# Designing a nanobody against a Hexamitidae translation initiation inhibitor

The surface this nanobody covers is made mostly of loops, together with a short stretch of strand. It belongs to a translation initiation inhibitor from Hexamitidae, and the sequence used here may be a single domain of that protein.

Target sequence: MPTPTFLVCPDVVKFENVGQIAVVNGMVYLGGSVGIDKSGTLHKTLEEQTRQTFDNIRKCLEYANSGLDCIVSLNIFLSTSLSDSEEARFNELYREVFCTPATRPCRCCVRAQLQEGLLVEVVNVVAAQK

Starting nanobody: QVQLQESGGGLVQAGGSLRLSCTYSGQNVIPVVVGWFRQAPGKERETVATINFFGRSTQYADAVKGRFTISRDNAKDTVYLEMNSLKPEDTAVYYCASPKLGGGSLDYKNWGQGTQVTVSS

Computed backbone of the complex, before any changes:
Amino acid sequence: MPTPTFLVCPDVVKFENVGQIAVVNGMVYLGGSVGIDKSGTLHKTLEEQTRQTFDNIRKCLEYANSGLDCIVSLNIFLSTSLSDSEEARFNELYREVFCTPATRPCRCCVRAQLQEGLLVEVVNVVAAQK
Amino acid sequence: QVQLQESGGGLVQAGGSLRLSCTYSGQNVIPVVVGWFRQAPGKERETVATINFFGRSTQYADAVKGRFTISRDNAKDTVYLEMNSLKPEDTAVYYCASPKLGGGSLDYKNWGQGTQVTVSS
């Protein structure tokens, strides 16, 4: 039975109860990612949280010899507090991160009641190693 | 950088109460973990209480359990320390601080200036 290797990227926030990066059989699995930076702060705006979330994902994937272009699938939780125009703005930012339509990751996006202050959480990121 | 500012210190009789406030400002951000610390004359700085972003995960030093309560109100950008049943040994300068969280270590490098609490017998 293959046993995953767990890594911790020093430039990305690590939460006590959450494995940050797991590698097994050439695949990378990330813990839930949010817009908290390594200095321990959360920006209050959707745009800043979204950009920080994907920057954290990118750094974790690169630390595991992967990248944003290697993502197979991910799930997105958007706060129930967001308006339709804010969701549209999130999707504009998302398309900047994944700018090639033909290779965008498999995706599920839902609304959820996130912990207070969180506007976006990206979960179940699975990527291939390079 | 998030800036931290303590207030609410003062002179109080033993058995009395005070509420300290730690207001954070700058860059439109919320510090995810905030701690209260204290340093009495001639002693090392010690942890008093910590609170995470959600306000439900708190830790207290044994010497203050049951007497002190840490809480936060992110709408007011403030973390509180409610101090009840104060004793002369609680006399200290009280600081709030937030840690870096990169790589999983708590590294408290962002400190307020401190507020004096003096408990007379």
């Amino acid at each position: 039975m293959p046993t995953p290797t767990f890594l911790v990227c020093p430039d990305v926030v690590k939460f006590e109860n959450v494995g940050q990066i797991a590698v097994v059989n050439g695949m990378v699995y990330l813990g839930g990612s949010v817009g908290i930076d390594k200095s321990g702060t959360l920006h209050k705006t959707l745009e800043e949280q979204t950009r920080q979330t994907f920057d954290n994902i990118r750094k974790c994937l690169e630390y595991a010899n992967s990248g944003l272009d290697c993502i197979v699938s991910l799930n997105i939780f958007l706060s129930t507090s967001l308006s339709d125009s804010e969701e549209a703005r999130f999707n504009e930012l998302y398309r900047e991160v994944f700018c090639t339509p033909a290779t965008r990751p498999c995706r599920c996006c839902v609304r959820a009641q996130l912990q207070e202050g969180l506007l976006v959480e990206v979960v179940n990121v699975v990527a291939a190693q390079k | 950088q998030v800036q931290l500012q303590e207030s609410g210190g003062g002179l109080v009789q033993a058995g009395g109460s005070l509420r300290l406030s730690c207001t954070y400002s700058g860059q439109n951000v919320i510090p995810v973990v905030v701690g209260w610390f204290r340093q009495a004359p001639g002693k090392e700085r010690e942890t008093v209480a910590t609170i995470n972003f959600f306000g439900r995960s708190t830790q207290y030093a044994d010497a203050v359990k049951g007497r002190f309560t840490i809480s936060r109100d992110n709408a007011k950008d403030t973390v509180y320390l409610e101090m009840n049943s104060l004793k002369p040994e609680d006399t200290a300068v009280y600081y709030c601080a937030s840690p870096k969280l990169g790589g999983g270590s708590l590294d408290y490098k962002n400190w307020g200036q401190g507020t004096q609490v003096t408990v007379s017998s």

Residues are numbered sequentially along each chain, rather than by an antibody scheme. Every structure and binding effect described here is computed; nothing has been measured. Each design is compared with the baseline, the best design up to that point.

## 1. Phe53→Trp

Problem: What does a larger aromatic ring, Phe53→Trp, do in the binder's CDR2 loop?

Solution: It is predicted to boost binding and joins the baseline. Phenylalanine rests against target Leu42. Tryptophan keeps that contact, reaches target Ile36 and Leu118, and hydrogen-bonds to the Glu116 backbone. Its broader surface and ring NH probably explain the gain, although binder Lys100 stops packing against target Ser39.

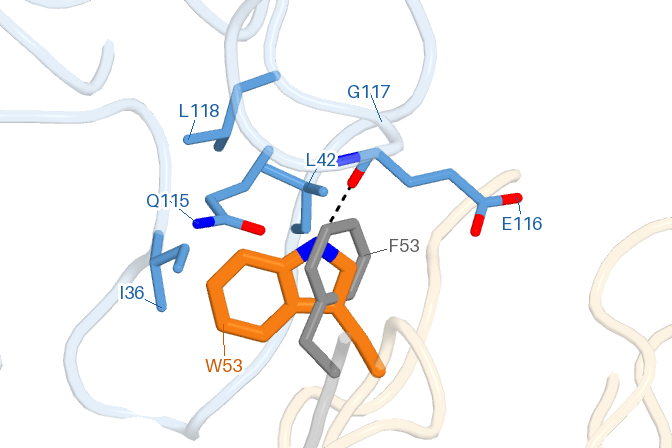
Phe53→Trp, with the old side chain gray, the new one orange, and target residues including Ile36, Leu42, Glu116 and Leu118 blue. The close-ups each come from a single predicted structure, whose polar contacts are dashed; the discussion ignores those that don't recur across predictions.

## 2. Phe54→Leu

Problem: How does the neighboring CDR2 position respond to Phe54→Leu?

Solution: The mutation is predicted to be neutral, so the baseline stands. Phenylalanine contacts target Gln115, while leucine contacts both Gln115 and Glu116. An aromatic ring seems unnecessary here.

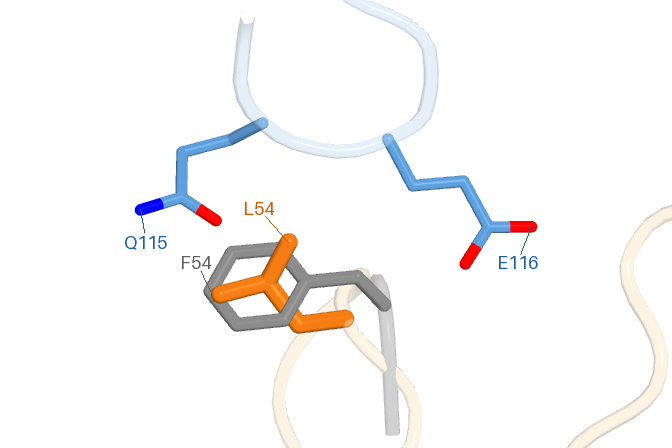
Phe54→Leu beside target Gln115 and Glu116.

## 3. Ser105→Arg

Problem: What follows from adding a positive charge to CDR3 with Ser105→Arg?

Solution: Predicted binding stays about the same, and serine is retained. Neither side chain has a lasting contact with the target, so the charge apparently finds no partner.

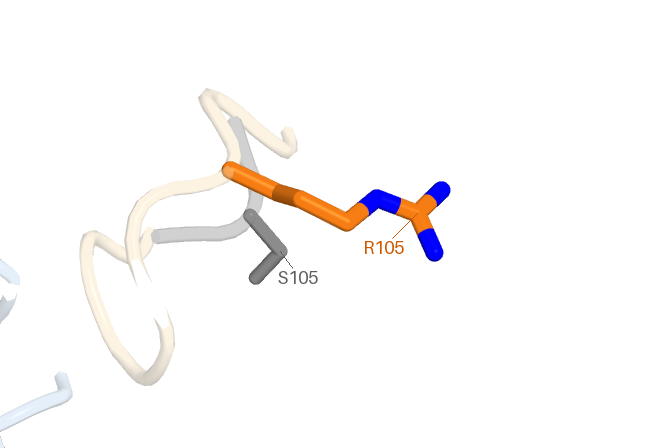
Ser105→Arg, with no target residue near enough to draw.

## 4. Phe54→Leu and Lys100→Leu

Problem: What happens when Phe54→Leu is paired with Lys100→Leu in CDR3?

Solution: The pair is predicted to be advantageous, and both mutations carry forward. Binder Lys100 only grazes target Lys38 and Ser39, whereas Leu100 settles against Ser39. Binder Leu54 trades phenylalanine's packing on target Gln115 for glancing contacts nearby. Binder Trp53 gains target Phe15 but loses Leu42 and its hydrogen bond to Glu116.

Since Phe54→Leu alone is neutral, the gain likely comes from Lys100→Leu or from the combination.

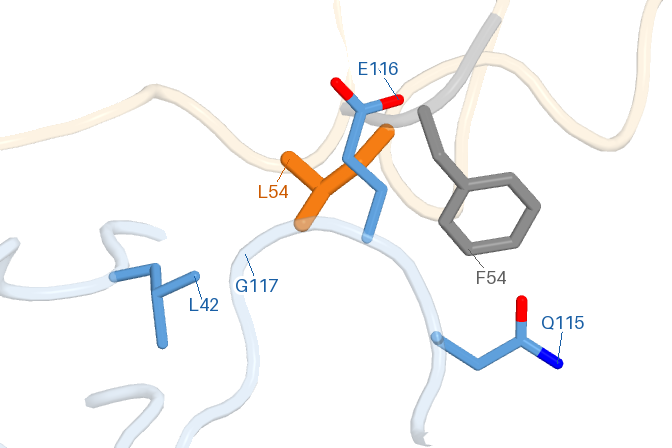
Phe54→Leu among target Leu42, Gln115, Glu116 and Gly117.

## 5. Val29→Ser

Problem: How does a small polar side chain, Val29→Ser, fare in CDR1?

Solution: It is predicted to be tolerated, without a gain, and is not kept. Valine lies against target Thr41, Leu42 and His43, while serine keeps only Thr41. Binder Leu54 picks up target Gln115 as Trp53 lets go of it and of Phe15. The contacts do not clearly explain why the lost packing costs so little.

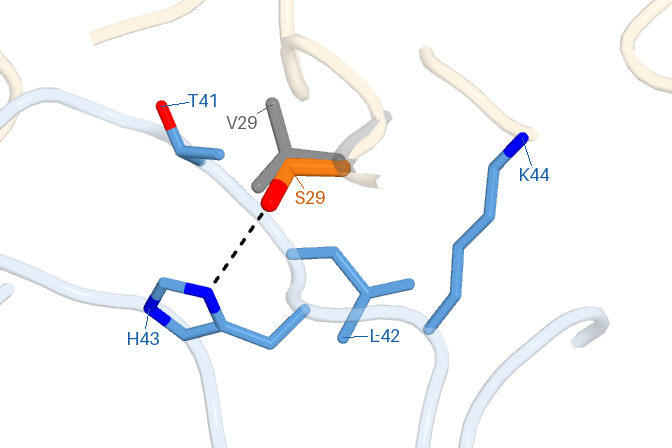
Val29→Ser along target Thr41, Leu42, His43 and Lys44.

## 6. Leu101→Ser

Problem: How does a small polar side chain, Leu101→Ser, fare in CDR3?

Solution: It is predicted to be severely damaging, and leucine stays. Binder Leu101 packs against target Val13 and Gly40, while its backbone hydrogen-bonds to those of Lys14 and Lys38. With serine, the nanobody cannot be reliably placed on the target. Leucine's nonpolar bulk may anchor CDR3 between these target loops.

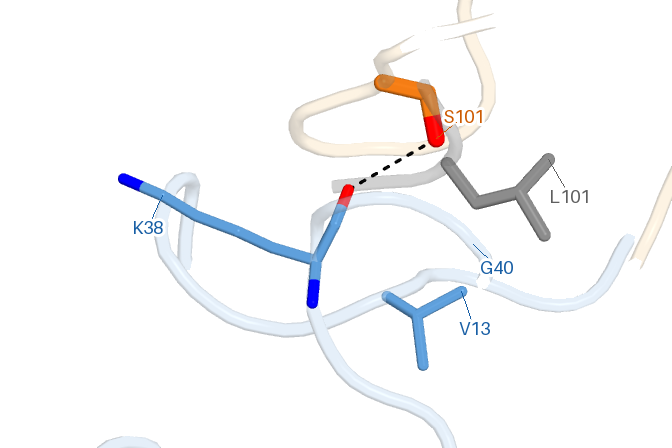
Leu101→Ser near target Val13, Lys38 and Gly40.

## 7. Asn28→Leu and Arg56→Pro

Problem: What comes of combining Asn28→Leu in CDR1 with Arg56→Pro in CDR2?

Solution: Together they are predicted to diminish binding sharply, so neither is kept. Binder Leu28 preserves asparagine's backbone hydrogen bond to target Lys44 but loses the packing against it. Binder Arg56 both packs against and hydrogen-bonds to target Gln115, whereas proline merely brushes Asn17. Proline lacks arginine's reach and hydrogen-bond donors and may also strain the loop, but either mutation could be responsible.

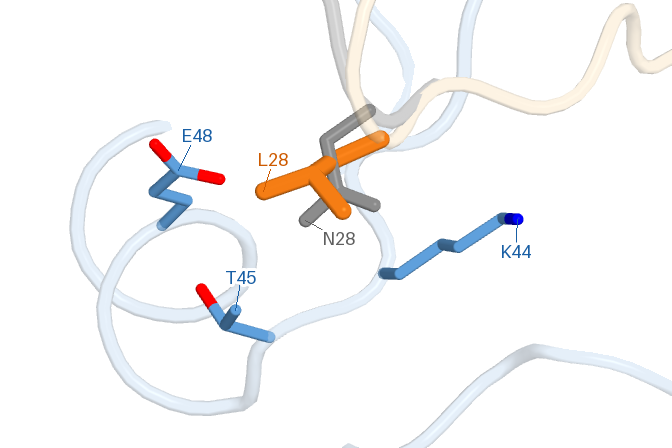
Asn28→Leu beside target Lys44, Thr45 and Glu48.

## 8. Leu101→Ile

Problem: What does changing shape at constant size, Leu101→Ile, do in CDR3?

Solution: The swap is predicted to be damaging, and the baseline holds. Isoleucine keeps the packing on target Val13 and Gly40 and the backbone bond to Lys38, but loses the one to Lys14. CDR2 contacts also shift. Isoleucine branches closer to the backbone than leucine, which may fit this spot less well.

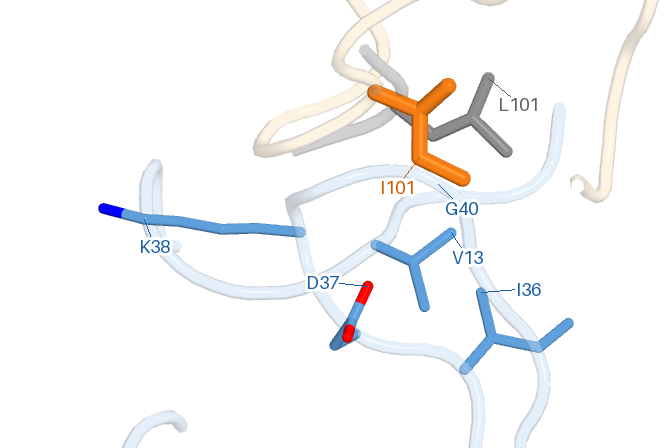
Leu101→Ile among target Val13, Ile36, Lys38 and Gly40.

## 9. Leu54→Ile and Leu101→Arg

Problem: How do Leu54→Ile in CDR2 and Leu101→Arg in CDR3 behave together?

Solution: They are predicted to diminish binding greatly and are set aside. No dependable bound structure emerges, so the new contacts are unknown. Putting a long, charged residue against target Val13 and Gly40 is the likelier cause, since binder Leu54 touches the target only lightly, but neither mutation is tested alone.

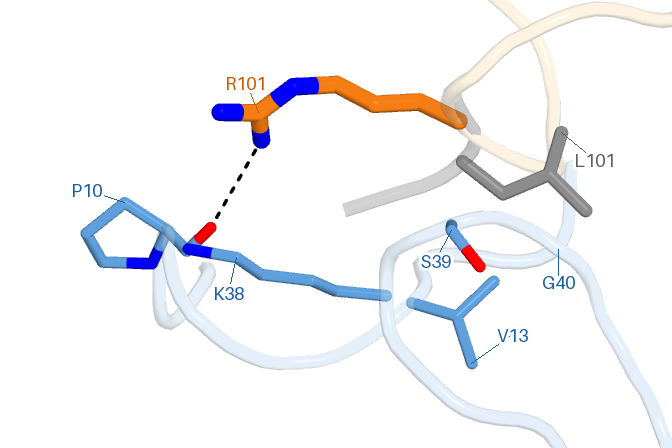
Leu101→Arg near target Pro10, Val13, Lys38 and Gly40.

## 10. Leu100→Ala and Leu101→Asp

Problem: What is the effect of the adjacent CDR3 mutations Leu100→Ala and Leu101→Asp?

Solution: This design is predicted to be highly damaging, and both leucines remain. Again the complex cannot be modelled with confidence. Alanine offers less surface to target Ser39, and aspartate would have to shed water to sit against Val13. Either could contribute.

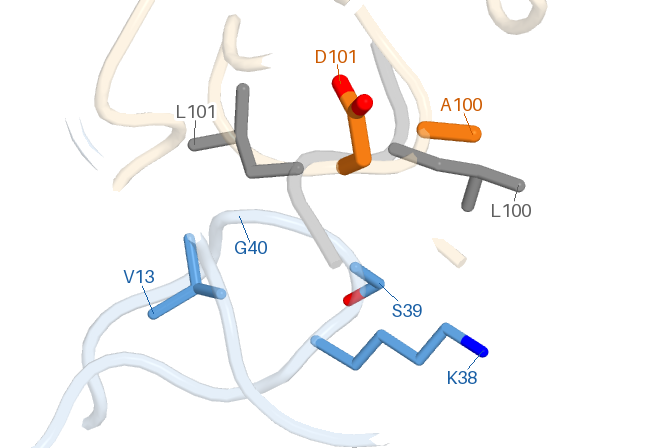
Leu100→Ala and Leu101→Asp with target Val13, Lys38, Ser39 and Gly40.

## 11. Ile30→Glu

Problem: How does CDR1 take a negative charge, Ile30→Glu?

Solution: The mutation is predicted to diminish binding and is dropped. The backbone hydrogen bond to target Leu42 survives, but isoleucine's packing against Lys44 disappears, and no salt bridge replaces it. Binder Val29 also loses target Thr41. These losses seem to outweigh gains elsewhere, including a hydrogen bond from binder Asn74 to target Glu116.

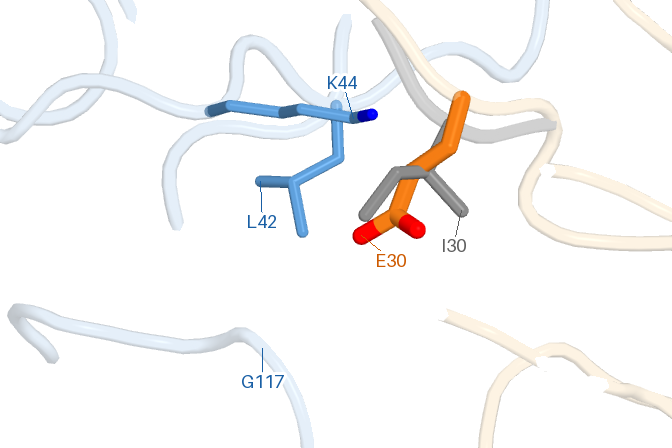
Ile30→Glu near target Leu42, Lys44 and Gly117.

## 12. Pro31→Ile

Problem: What happens when CDR1 exchanges its proline through Pro31→Ile?

Solution: The change is predicted to be advantageous and enters the baseline. Its own contacts do not explain this: proline skims target Gly40 and Thr41, and isoleucine skims only Gly40.

Elsewhere, binder Ile30 now packs against target Leu42, and binder Leu54 against Gln115. Binder Trp53 regains its bond to the target Glu116 backbone while leaving Phe15 and Gln115. Removing proline's rigid ring may let the neighboring residues settle better.

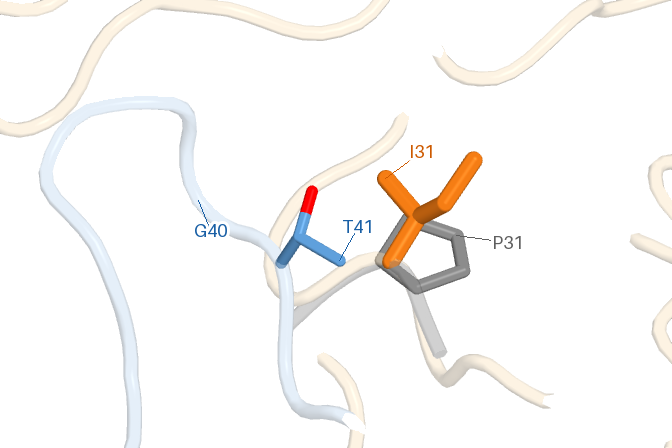
Pro31→Ile beside target Gly40 and Thr41.

## 13. Gly102→Val

Problem: What does adding a side chain to CDR3 with Gly102→Val do?

Solution: It is predicted to be damaging, so glycine stays. Valine packs against target Lys38 but gives up glycine's backbone hydrogen bond to it. Binder Gly103 also loses its backbone bonds to target Pro10 and Val12. The loop probably needs glycine's small size or flexibility to lie this close.

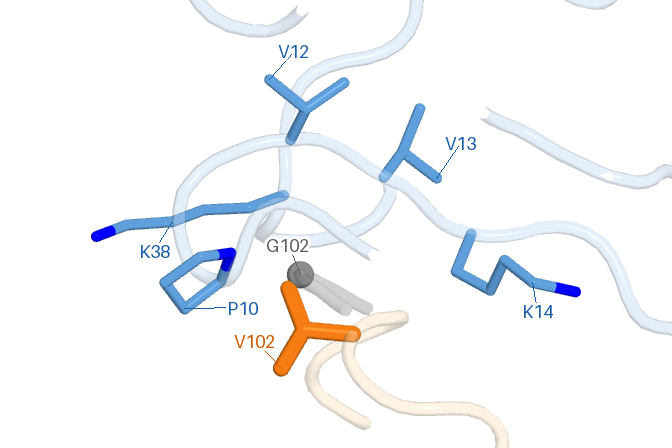
Gly102→Val among target Pro10, Val12, Val13, Lys14 and Lys38.

## 14. Ser105→Arg and Asp107→Glu

Problem: How do Ser105→Arg and Asp107→Glu, farther along CDR3, affect the design?

Solution: The pair is predicted to be tolerated but brings no benefit, leaving the baseline unchanged. Neither position engages the target steadily, before or after mutation.

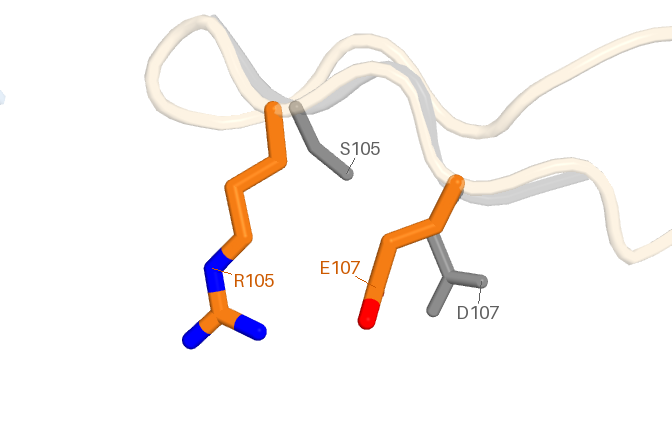
Ser105→Arg and Asp107→Glu, with no target residue close enough to show.

## 15. Gly102→His

Problem: How does a polar ring, Gly102→His, fare in CDR3?

Solution: Histidine is predicted to diminish binding severely and is not adopted. It only grazes target Pro10, and glycine's backbone bond to Lys38 is gone. So are the backbone bonds from binder Gly103 to target Pro10 and Val12, and from binder Leu101 to target Lys14. The larger side chain seems to disturb more of the loop than valine does.

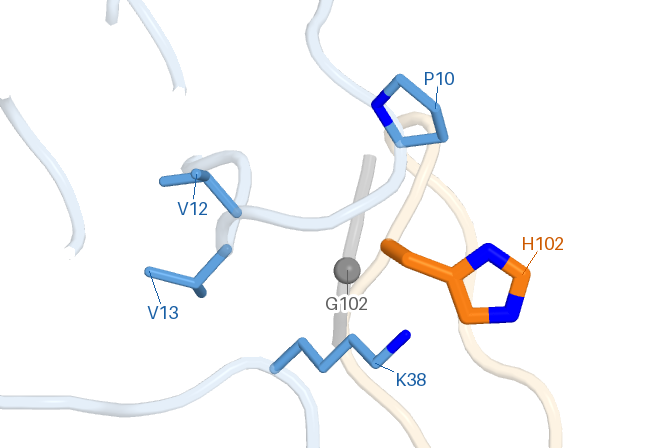
Gly102→His near target Pro10, Val12, Val13 and Lys38.

## 16. Ser105→Arg

Problem: What does Ser105→Arg do alone in CDR3 of the current baseline?

Solution: It is again predicted to be neutral and is not carried forward. Neither residue holds a target contact. Binder Leu101 loses its backbone bond to target Lys14, which suggests that this bond alone is not decisive.

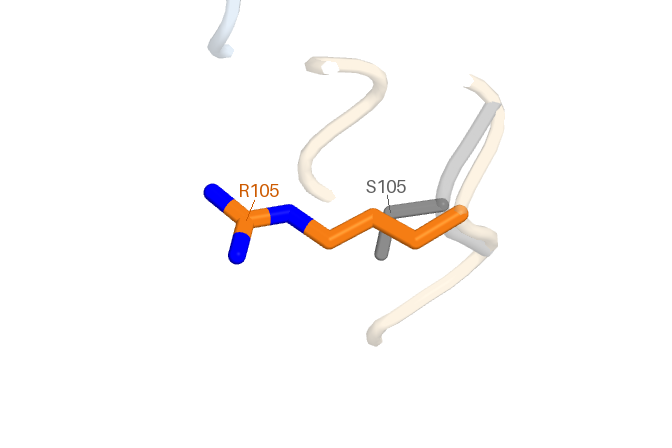
Ser105→Arg, with no target residue within drawing range.

## The best design

The best design combines Pro31→Ile, Phe53→Trp, Phe54→Leu and Lys100→Leu. It is predicted to bind far better than the starting nanobody, and its interface is modelled with confidence.

Final nanobody: QVQLQESGGGLVQAGGSLRLSCTYSGQNVIIVVVGWFRQAPGKERETVATINWLGRSTQYADAVKGRFTISRDNAKDTVYLEMNSLKPEDTAVYYCASPLLGGGSLDYKNWGQGTQVTVSS

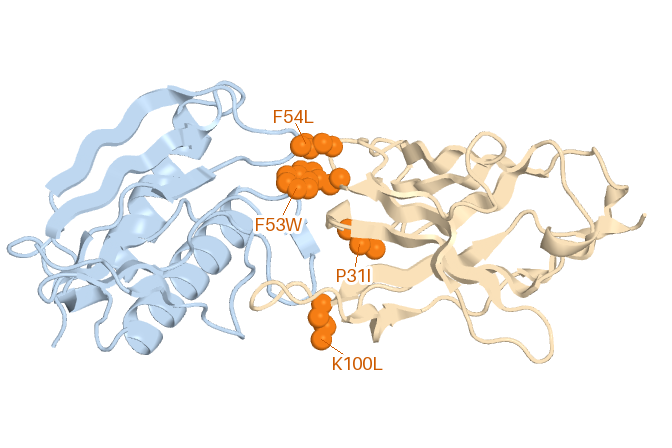
The final complex, with the target pale blue, the binder pale orange and the mutated side chains as orange spheres.

## What this target wants from a binder

The predictions favor a binder that pairs its backbone with the target's. In CDR1, Asn28, Ile30 and Val32 bond to target Lys44, Leu42 and Gly40, beside a salt bridge from framework Asp77 to target Lys44. In CDR3, Leu101, Gly102 and Gly103 bond to the target loops carrying Pro10, Val12, Lys14 and Lys38.

Among binder side chains, they favor leucine at 101, glycine at 102, isoleucine at 30 and 31, and a large ring that can donate a hydrogen bond, tryptophan, at 53. Leucines at 54 and 100 are favored as a pair. Positions 29, 105 and 107 tolerate the changes tried.

The predictions argue against polar, charged or differently branched residues at binder position 101, added bulk at 102, a negative charge at 30, and Asn28→Leu combined with Arg56→Pro.